A nanobody against a bacterial Fis-like protein

The target is a putative Fis-like DNA-binding protein from bacteria. The site spans neighbouring helices and a connecting loop, where hydrophobic side chains lie among acidic and other polar ones. All structures and changes in binding described here come from computation, not experiment.

Target sequence: MTIFDTNNHSSNMNTHSSDNLQADSASFSSNPTLREHVAISMQHYLKQMHGQPLNEVYDLVLSQVEEPLLRAIMEHTRNNQTKAAQVLGLNRGTLRKKLKRYDLL

Starting nanobody: EVQLVESGGGLVQPGGSLRLSCAASGFTFSTYAMSWVRQAPGKGLEWIGVIMLRGSTYYNPSLKSLVTISRDNSKNTLYLQMNSLRAEDTATYYCARNIPFRPPDDLDALDIWGQGTTVTVSS

The predicted pose of the binder on its target:
Amino acid sequence: MTIFDTNNHSSNMNTHSSDNLQADSASFSSNPTLREHVAISMQHYLKQMHGQPLNEVYDLVLSQVEEPLLRAIMEHTRNNQTKAAQVLGLNRGTLRKKLKRYDLL
Amino acid sequence: EVQLVESGGGLVQPGGSLRLSCAASGFTFSTYAMSWVRQAPGKGLEWIGVIMLRGSTYYNPSLKSLVTISRDNSKNTLYLQMNSLRAEDTATYYCARNIPFRPPDDLDALDIWGQGTTVTVSS
Repeated sequence: MTIFDTNNHSSNMNTHSSDNLQADSASFSSNPTLREHVAISMQHYLKQMHGQPLNEVYDLVLSQVEEPLLRAIMEHTRNNQTKAAQVLGLNRGTLRKKLKRYDLL
Repeated sequence: EVQLVESGGGLVQPGGSLRLSCAASGFTFSTYAMSWVRQAPGKGLEWIGVIMLRGSTYYNPSLKSLVTISRDNSKNTLYLQMNSLRAEDTATYYCARNIPFRPPDDLDALDIWGQGTTVTVSS
């Protein structure tokens, strides 16, 4: 049984932690909103890019949000495009164009 | 299964040109930046360049005059055009997928790699 409610190992690990990600099981101490996640990710990205060119950042960010949103709503509506368009607040033609872009048809 | 498969390698004479292809499957190709990387025999990995979702490119400055990266999102295919090849361009060439929001030349931020295709530049 490998459950998270096991013991309190409030242990003191060494301080080395990889920068690629603090698997932050403890990140629950703060539950960031979607806008906060975007802001934090962008701050880290821009800092890591120190001196390197930045291109197409708008589309990069939007696609990382748009694809999972469309996927989730299509699953929720059992691939009913008319209903999905209603839920998303998009006209059906706009929805179909976005679905085609992300290979969700 | 997420997969990248390179092709087009082979023997080419100095001064010649070659175009490599990378076929992608198992993921939404059009939403990822993609890189080419090479490894000469006995040497480390050398990042060549990246192409962004809509075609903007950025190259390793030492290779910029030799290479052009392009993509065809309708065919899920990434390309590397190499011109004026020299013996030191002999290497195995890999395509790789960039993790979003990471520096494109950070080799640790390339999460899926092909098996590579070998280019030999020799008389």

Residues are numbered sequentially along each chain, not by an antibody scheme. Mutations are always in the nanobody. Each variant is built on and compared with the reference, the best design so far, which is initially the starting nanobody.

The first variant combines T31G in CDR1 with P104F in CDR3. Thr31 rests against the target's Ser63 and Tyr102, and Pro104 against its Met49. The variant underperforms in silico. Phe104 keeps the methionine contact and adds target Gln52, while Gly31 makes only a backbone hydrogen bond to target Gln64. Lost side-chain packing at position 31 is a plausible cost, though the two effects cannot be separated.

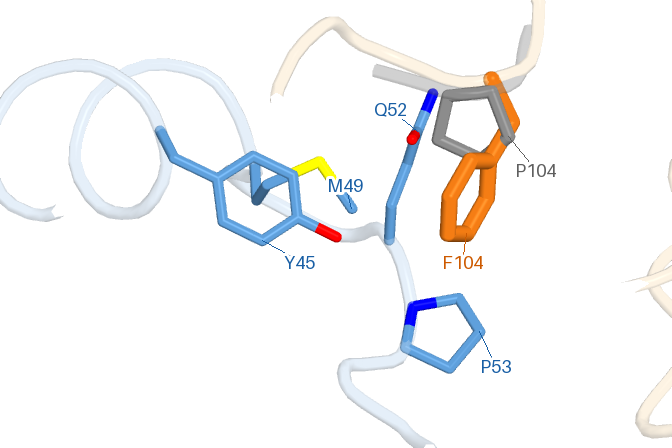
P104F beside target Met49 and Gln52, with the old side chain gray, the new one orange and target residues blue. Only one of the repeated predictions is pictured each time, with dashes for its possible hydrogen bonds; the text follows the consensus of the predictions, so the two can differ.

Next come L53I in CDR2 and P103Q in CDR3. Leu53 touches target Asp59 and Leu60 and bonds through its backbone to target Glu56; Pro103 meets target Gln48 and Met49. By the model, this variant is far less likely to bind. It has no reliable predicted placement on the target, so contacts cannot explain the result.

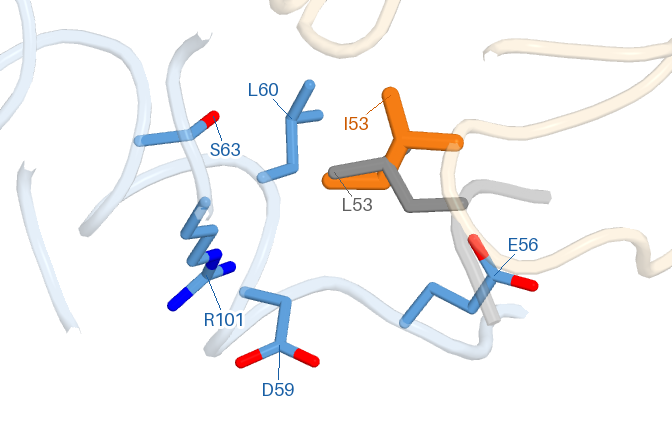
L53I with target Glu56, Asp59 and Leu60.

T31K and L53T replace the threonine lying against target Ser63 and Tyr102 and the leucine lying against target Asp59 and Leu60. The pair underperforms by a wide margin in silico. Again the binding geometry is uncertain. A long, charged lysine may fit poorly at 31, or threonine may be an inadequate substitute for leucine at 53.

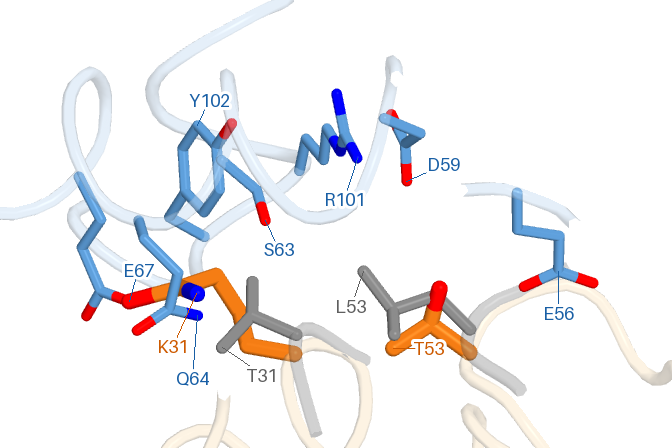
T31K and L53T among target Glu56, Asp59, Ser63 and Tyr102.

F101Y and P103A both fall in CDR3. Phe101 sits in a pocket formed by target Met42, Tyr45, Leu60, Val61 and Gln64, with Pro103 nearby on target Gln48 and Met49. The model rates this variant less likely to bind. Tyr101 keeps the pocket contacts and reaches target Ser41; Ala103 gains a backbone hydrogen bond to target Gln48 but leaves the methionine. A hydroxyl in a largely nonpolar pocket could be costly, as could losing proline's rigidity.

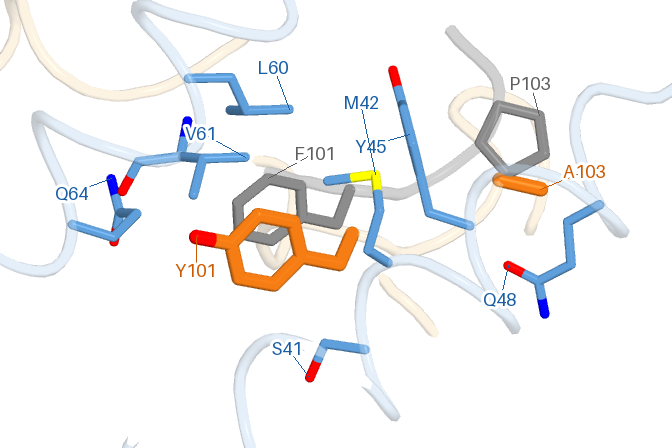
F101Y and P103A with target Ser41, Met42, Tyr45, Gln48 and Leu60.

T31V is paired with M52H in CDR2. Thr31 contacts the target's Ser63 and Tyr102, and Met52 lies along its Glu56. This variant outperforms the reference in silico, and both mutations carry forward. Val31 retains threonine's packing and adds a backbone hydrogen bond to target Gln64. His52 touches target Asn55 as well as Glu56, although binder Leu53 slips off target Leu60. Either a more hydrophobic neighbour for the tyrosine ring or broader coverage of the target loop may help.

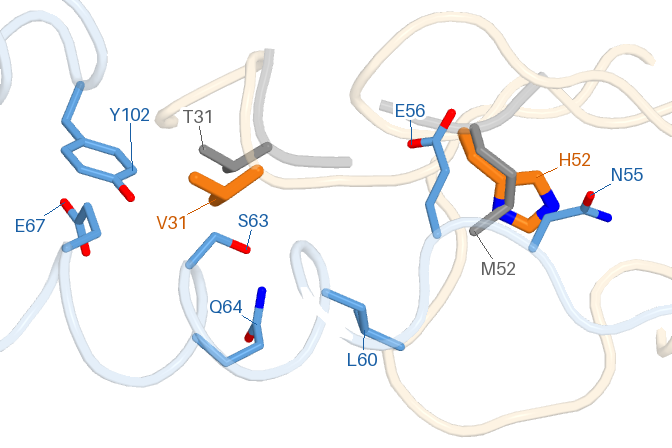
T31V and M52H near target Asn55, Glu56, Ser63 and Tyr102.

P100T and F101M alter adjacent CDR3 residues: the proline against target Gln64 and the phenylalanine in the pocket. In silico, the result falls far below the reference. Thr100 touches target Leu60 and Gln64, while Met101 stays in the pocket, gaining target Ser41 and losing Gln64. Flexible methionine probably fills this space less well than a flat ring, and removing proline may loosen the loop.

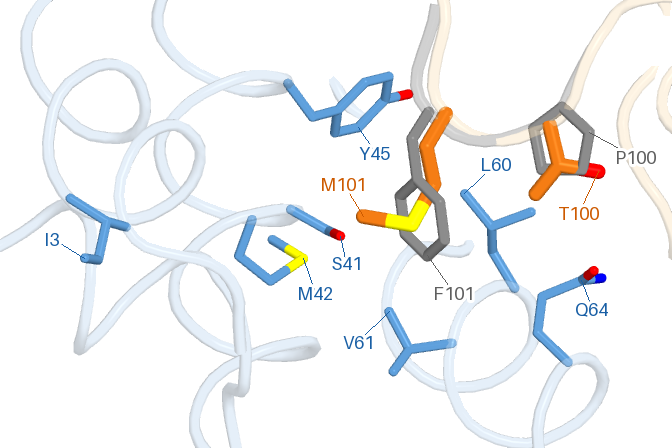
P100T and F101M with target Met42, Tyr45, Leu60 and Gln64.

The next variant makes A33F in CDR1 and R102E and D105F in CDR3. Ala33 has no consistent partner, Arg102 only grazes target Tyr45 and Gln48, and Asp105 hydrogen-bonds to target Gln52. The combination is more likely to bind, by the model, and becomes the reference. Phe33 reaches target Leu60, Glu102 hydrogen-bonds to target His44, and Phe105 lies over target Met49 and Gln52, while CDR2 loses some packing. Covering hydrophobic surface and adding a polar partner could both contribute, but no mutation can be credited alone.

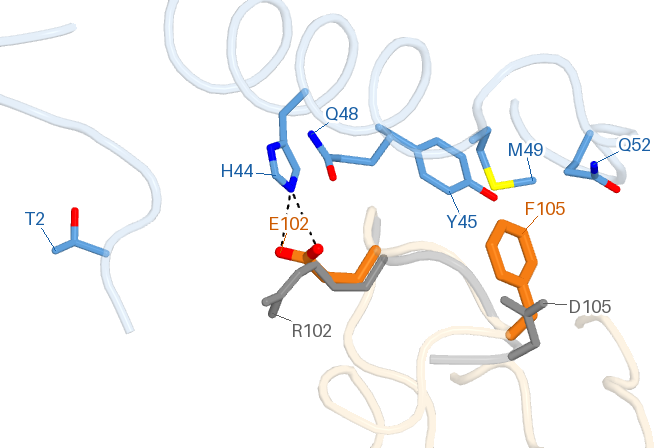
R102E and D105F beside target His44, Met49 and Gln52.

H52L and P104F replace the histidine against target Asn55 and Glu56 and the proline against target Met49. Together they outperform the reference in silico, and both are kept. Leu52 and Phe104 touch the same residues as their predecessors. Elsewhere, binder Thr28 and Arg54 gain packing against target Glu67 and Asp59 respectively, and binder Ser56 bonds to target Asn55, though binder Tyr58 loses a bond to target Gln52. Better local fit is a possible reason. Since P104F also appears in the unfavourable pairing with T31G, its own contribution remains unclear.

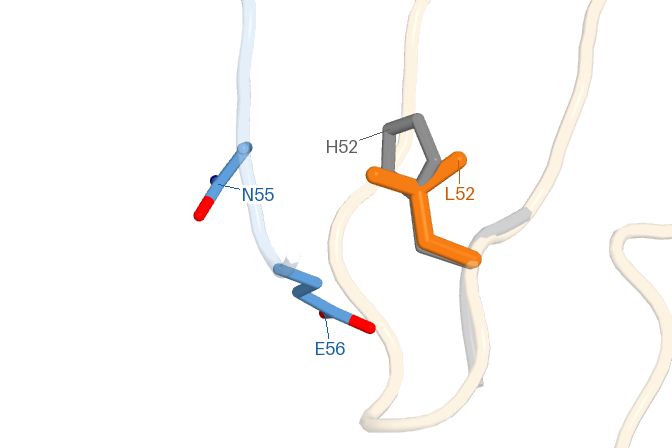
H52L at target Asn55 and Glu56, with the old binder laid onto the new pose.

F33L, G55N and E102D involve all three CDRs. Phe33 contacts target Leu60, Gly55 brushes target Glu56, and Glu102 bonds to target His44. The model finds this variant much less likely to bind. Leu33 scarcely reaches its partner, Asp102 loses the histidine bond, and the new asparagine remains marginal to the interface. The shorter side chains at 33 and 102 seem unable to span the gap.

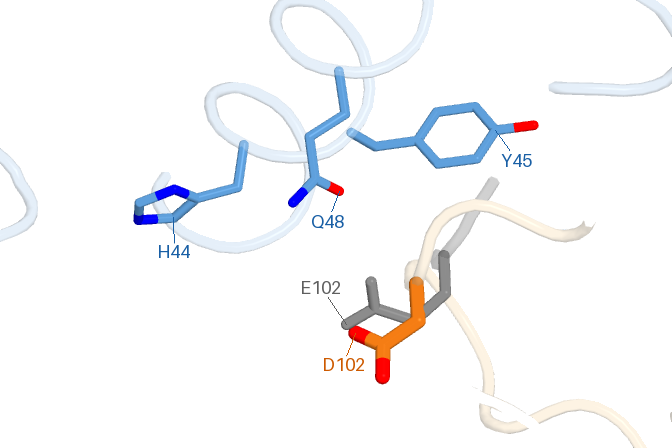
E102D with target His44, Tyr45 and Gln48.

R54I in CDR2 is tried alongside F105I. Arg54 lies along target Glu56 and forms a salt bridge with target Asp59; Phe105 covers target Met49 and Gln52. This pair underperforms in silico. Ile54 keeps the glutamate contacts but loses the salt bridge, and Ile105 holds the glutamine but not the methionine. New contacts from binder Leu53 and Phe104 apparently do not make up for the missing charge pairing and aromatic cover.

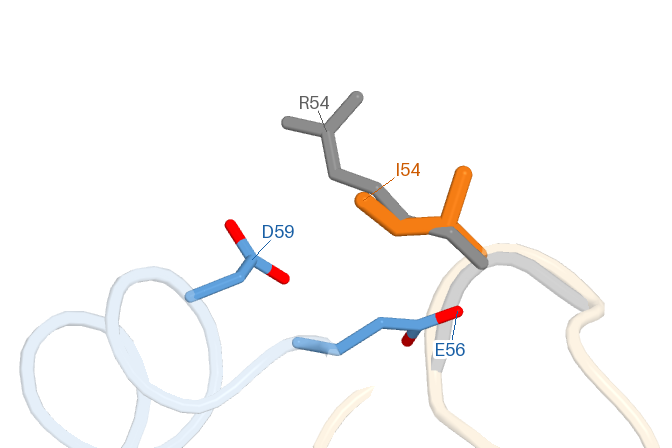
R54I beside target Glu56 and Asp59.

V31T restores the starting residue where valine meets target Ser63 and Tyr102, while L52I changes the leucine against target Asn55 and Glu56. Binding is less likely, by the model. Both new residues keep the same partners, but binder Ser56 loses its hydrogen bonds to target Glu56, and binder Tyr58 its packing against target Asn55. Isoleucine branches closer to the backbone and may disturb CDR2; threonine's polarity may also matter.

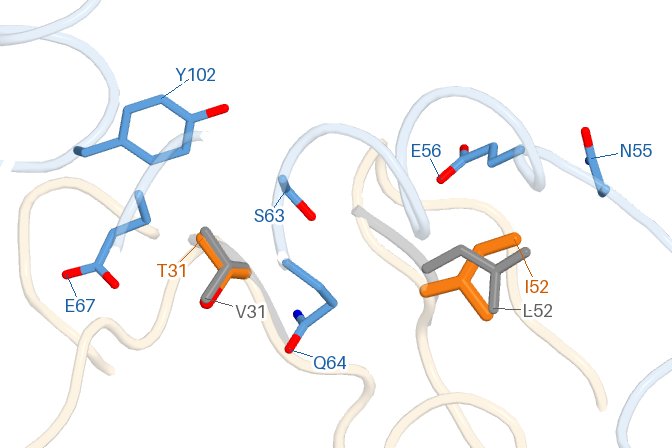
V31T and L52I among target Asn55, Glu56, Ser63 and Tyr102.

E102V and D106G remove two acidic side chains from CDR3. Glu102 bonds to target His44, whereas Asp106 makes no lasting target contact. The reference outperforms this variant in silico. Val102 merely skims target Tyr45, Gly106 finds no partner, and binder Phe105 trades target Met49 for Pro53. The missing histidine bond is a likely cost, and glycine may also let the loop shift.

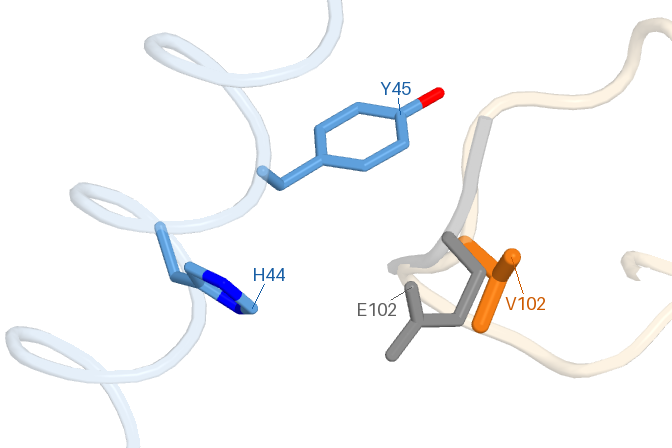
E102V near target His44 and Tyr45.

L53S and Y58T both lie in CDR2. Leu53 leans on target Asp59, while Tyr58 covers target Pro53 and Asn55 and hydrogen-bonds to the latter. By the model, the variant is less likely to bind. Ser53 retains only the backbone bond to target Glu56, and Thr58 touches only target Pro53. These smaller side chains probably leave the target loop and adjoining helix less well covered.

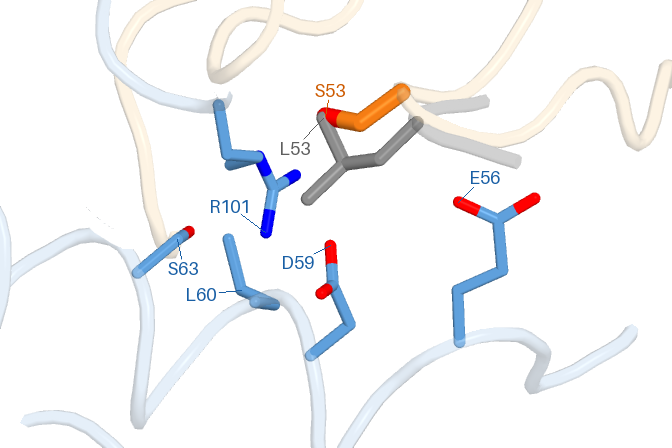
L53S with target Glu56, Asp59 and Leu60.

L53F and D106N change the same leucine beside target Asp59 and the aspartate with no regular partner. The variant underperforms heavily in silico. Phe53 keeps leucine's contacts and adds target Leu60, while Asn106 stays unengaged. Binder Tyr58 gains bonds to the target backbone, but binder Thr28, Arg54 and Ser56 each lose an interaction. The bulky ring may displace its neighbours, although these mixed changes do not readily explain so large a drop.

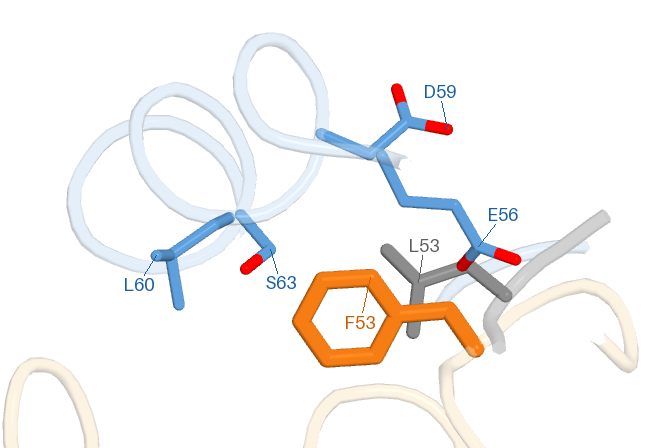
L53F among target Glu56, Asp59, Leu60 and Ser63.

G55S, Y58R and D106S are made together. Gly55 lightly touches target Glu56, Tyr58 rests on target Pro53 and Asn55, and Asp106 has no stable contact. The model makes this variant far less likely to bind. Arg58 still hydrogen-bonds to target Asn55 but lacks tyrosine's packing, binder Ser56 loses its bond to that asparagine, and neither new serine adds a contact. Losing the ring may be responsible, as may altered loop shapes around the serines.

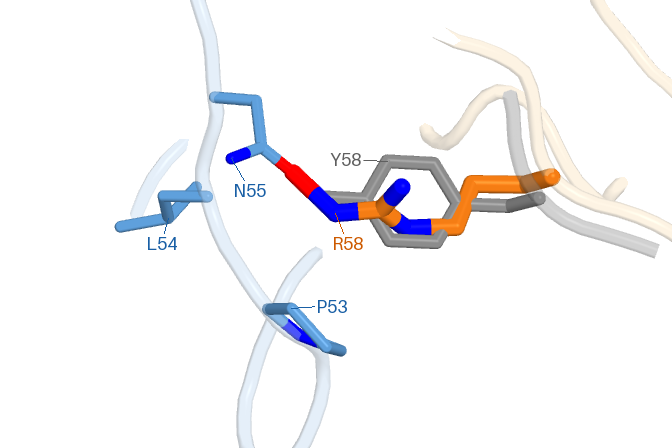
Y58R beside target Pro53, Leu54 and Asn55.

L52I, P100D and E102F replace the leucine at target Asn55 and Glu56, the proline at target Gln64, and the glutamate bonded to target His44. In silico, this variant greatly underperforms the reference. No dependable complex emerges, so any reason is speculative. Placing a charge beside the hydrophobic pocket and removing the histidine's polar partner are both candidates.

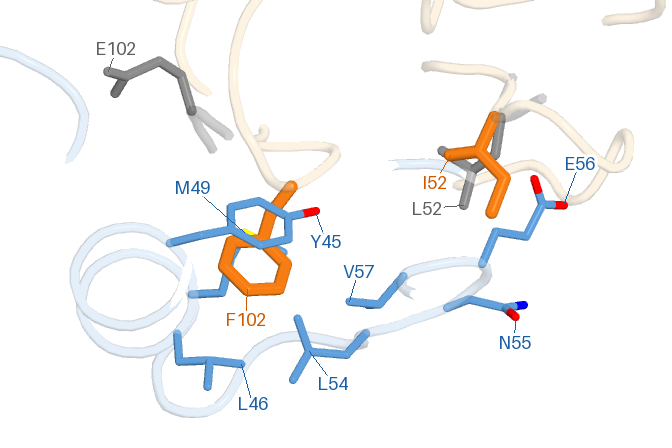
L52I and E102F near target Tyr45, Met49, Asn55 and Glu56, with the variant laid onto the earlier design's pose.

The best design overall is the reference established by H52L and P104F. It differs from the start by T31V, A33F, M52L, R102E, P104F and D105F. By the model, it is far more likely to bind than the starting nanobody, and its interface is predicted with confidence.

Final nanobody: EVQLVESGGGLVQPGGSLRLSCAASGFTFSVYFMSWVRQAPGKGLEWIGVILLRGSTYYNPSLKSLVTISRDNSKNTLYLQMNSLRAEDTATYYCARNIPFEPFFDLDALDIWGQGTTVTVSS

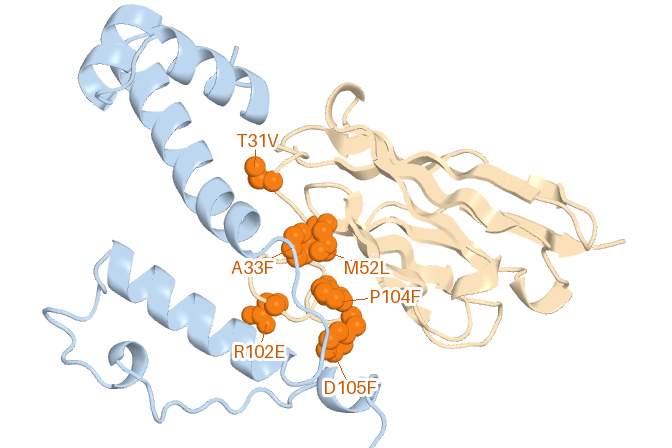
The whole final complex, with the target pale blue, the binder pale orange and side chains that differ from the start as orange spheres.

For this target, the predictions favor aromatic cover of the hydrophobic helical surface. Binder Phe101 occupies the pocket lined by target Met42, Tyr45, Leu60 and Val61, flanked by binder Pro100 and Pro103. Binder Phe33 adds cover on target Leu60, and binder Phe104 and Phe105 lie over target Met49. A small hydrophobic valine at binder position 31 appears to suit target Tyr102.

Around that core, the predictions favor polar side chains long enough to reach their partners: binder Glu102 to target His44, binder Arg54 to target Asp59, and binder Tyr58 across target Pro53 and Asn55. Leucines at binder positions 52 and 53 accompany a network of CDR2 hydrogen bonds to target Asn55 and Glu56.

The modelled results argue against shortening these contact residues, putting tyrosine or methionine in the pocket, or placing isoleucine at binder position 52. Every variant that replaces binder Leu53, Gly55 or Asp106 also fares worse, even though the latter two make little or no target contact. Because all the mutations come in combinations, these preferences are firmer as a pattern than at any single position.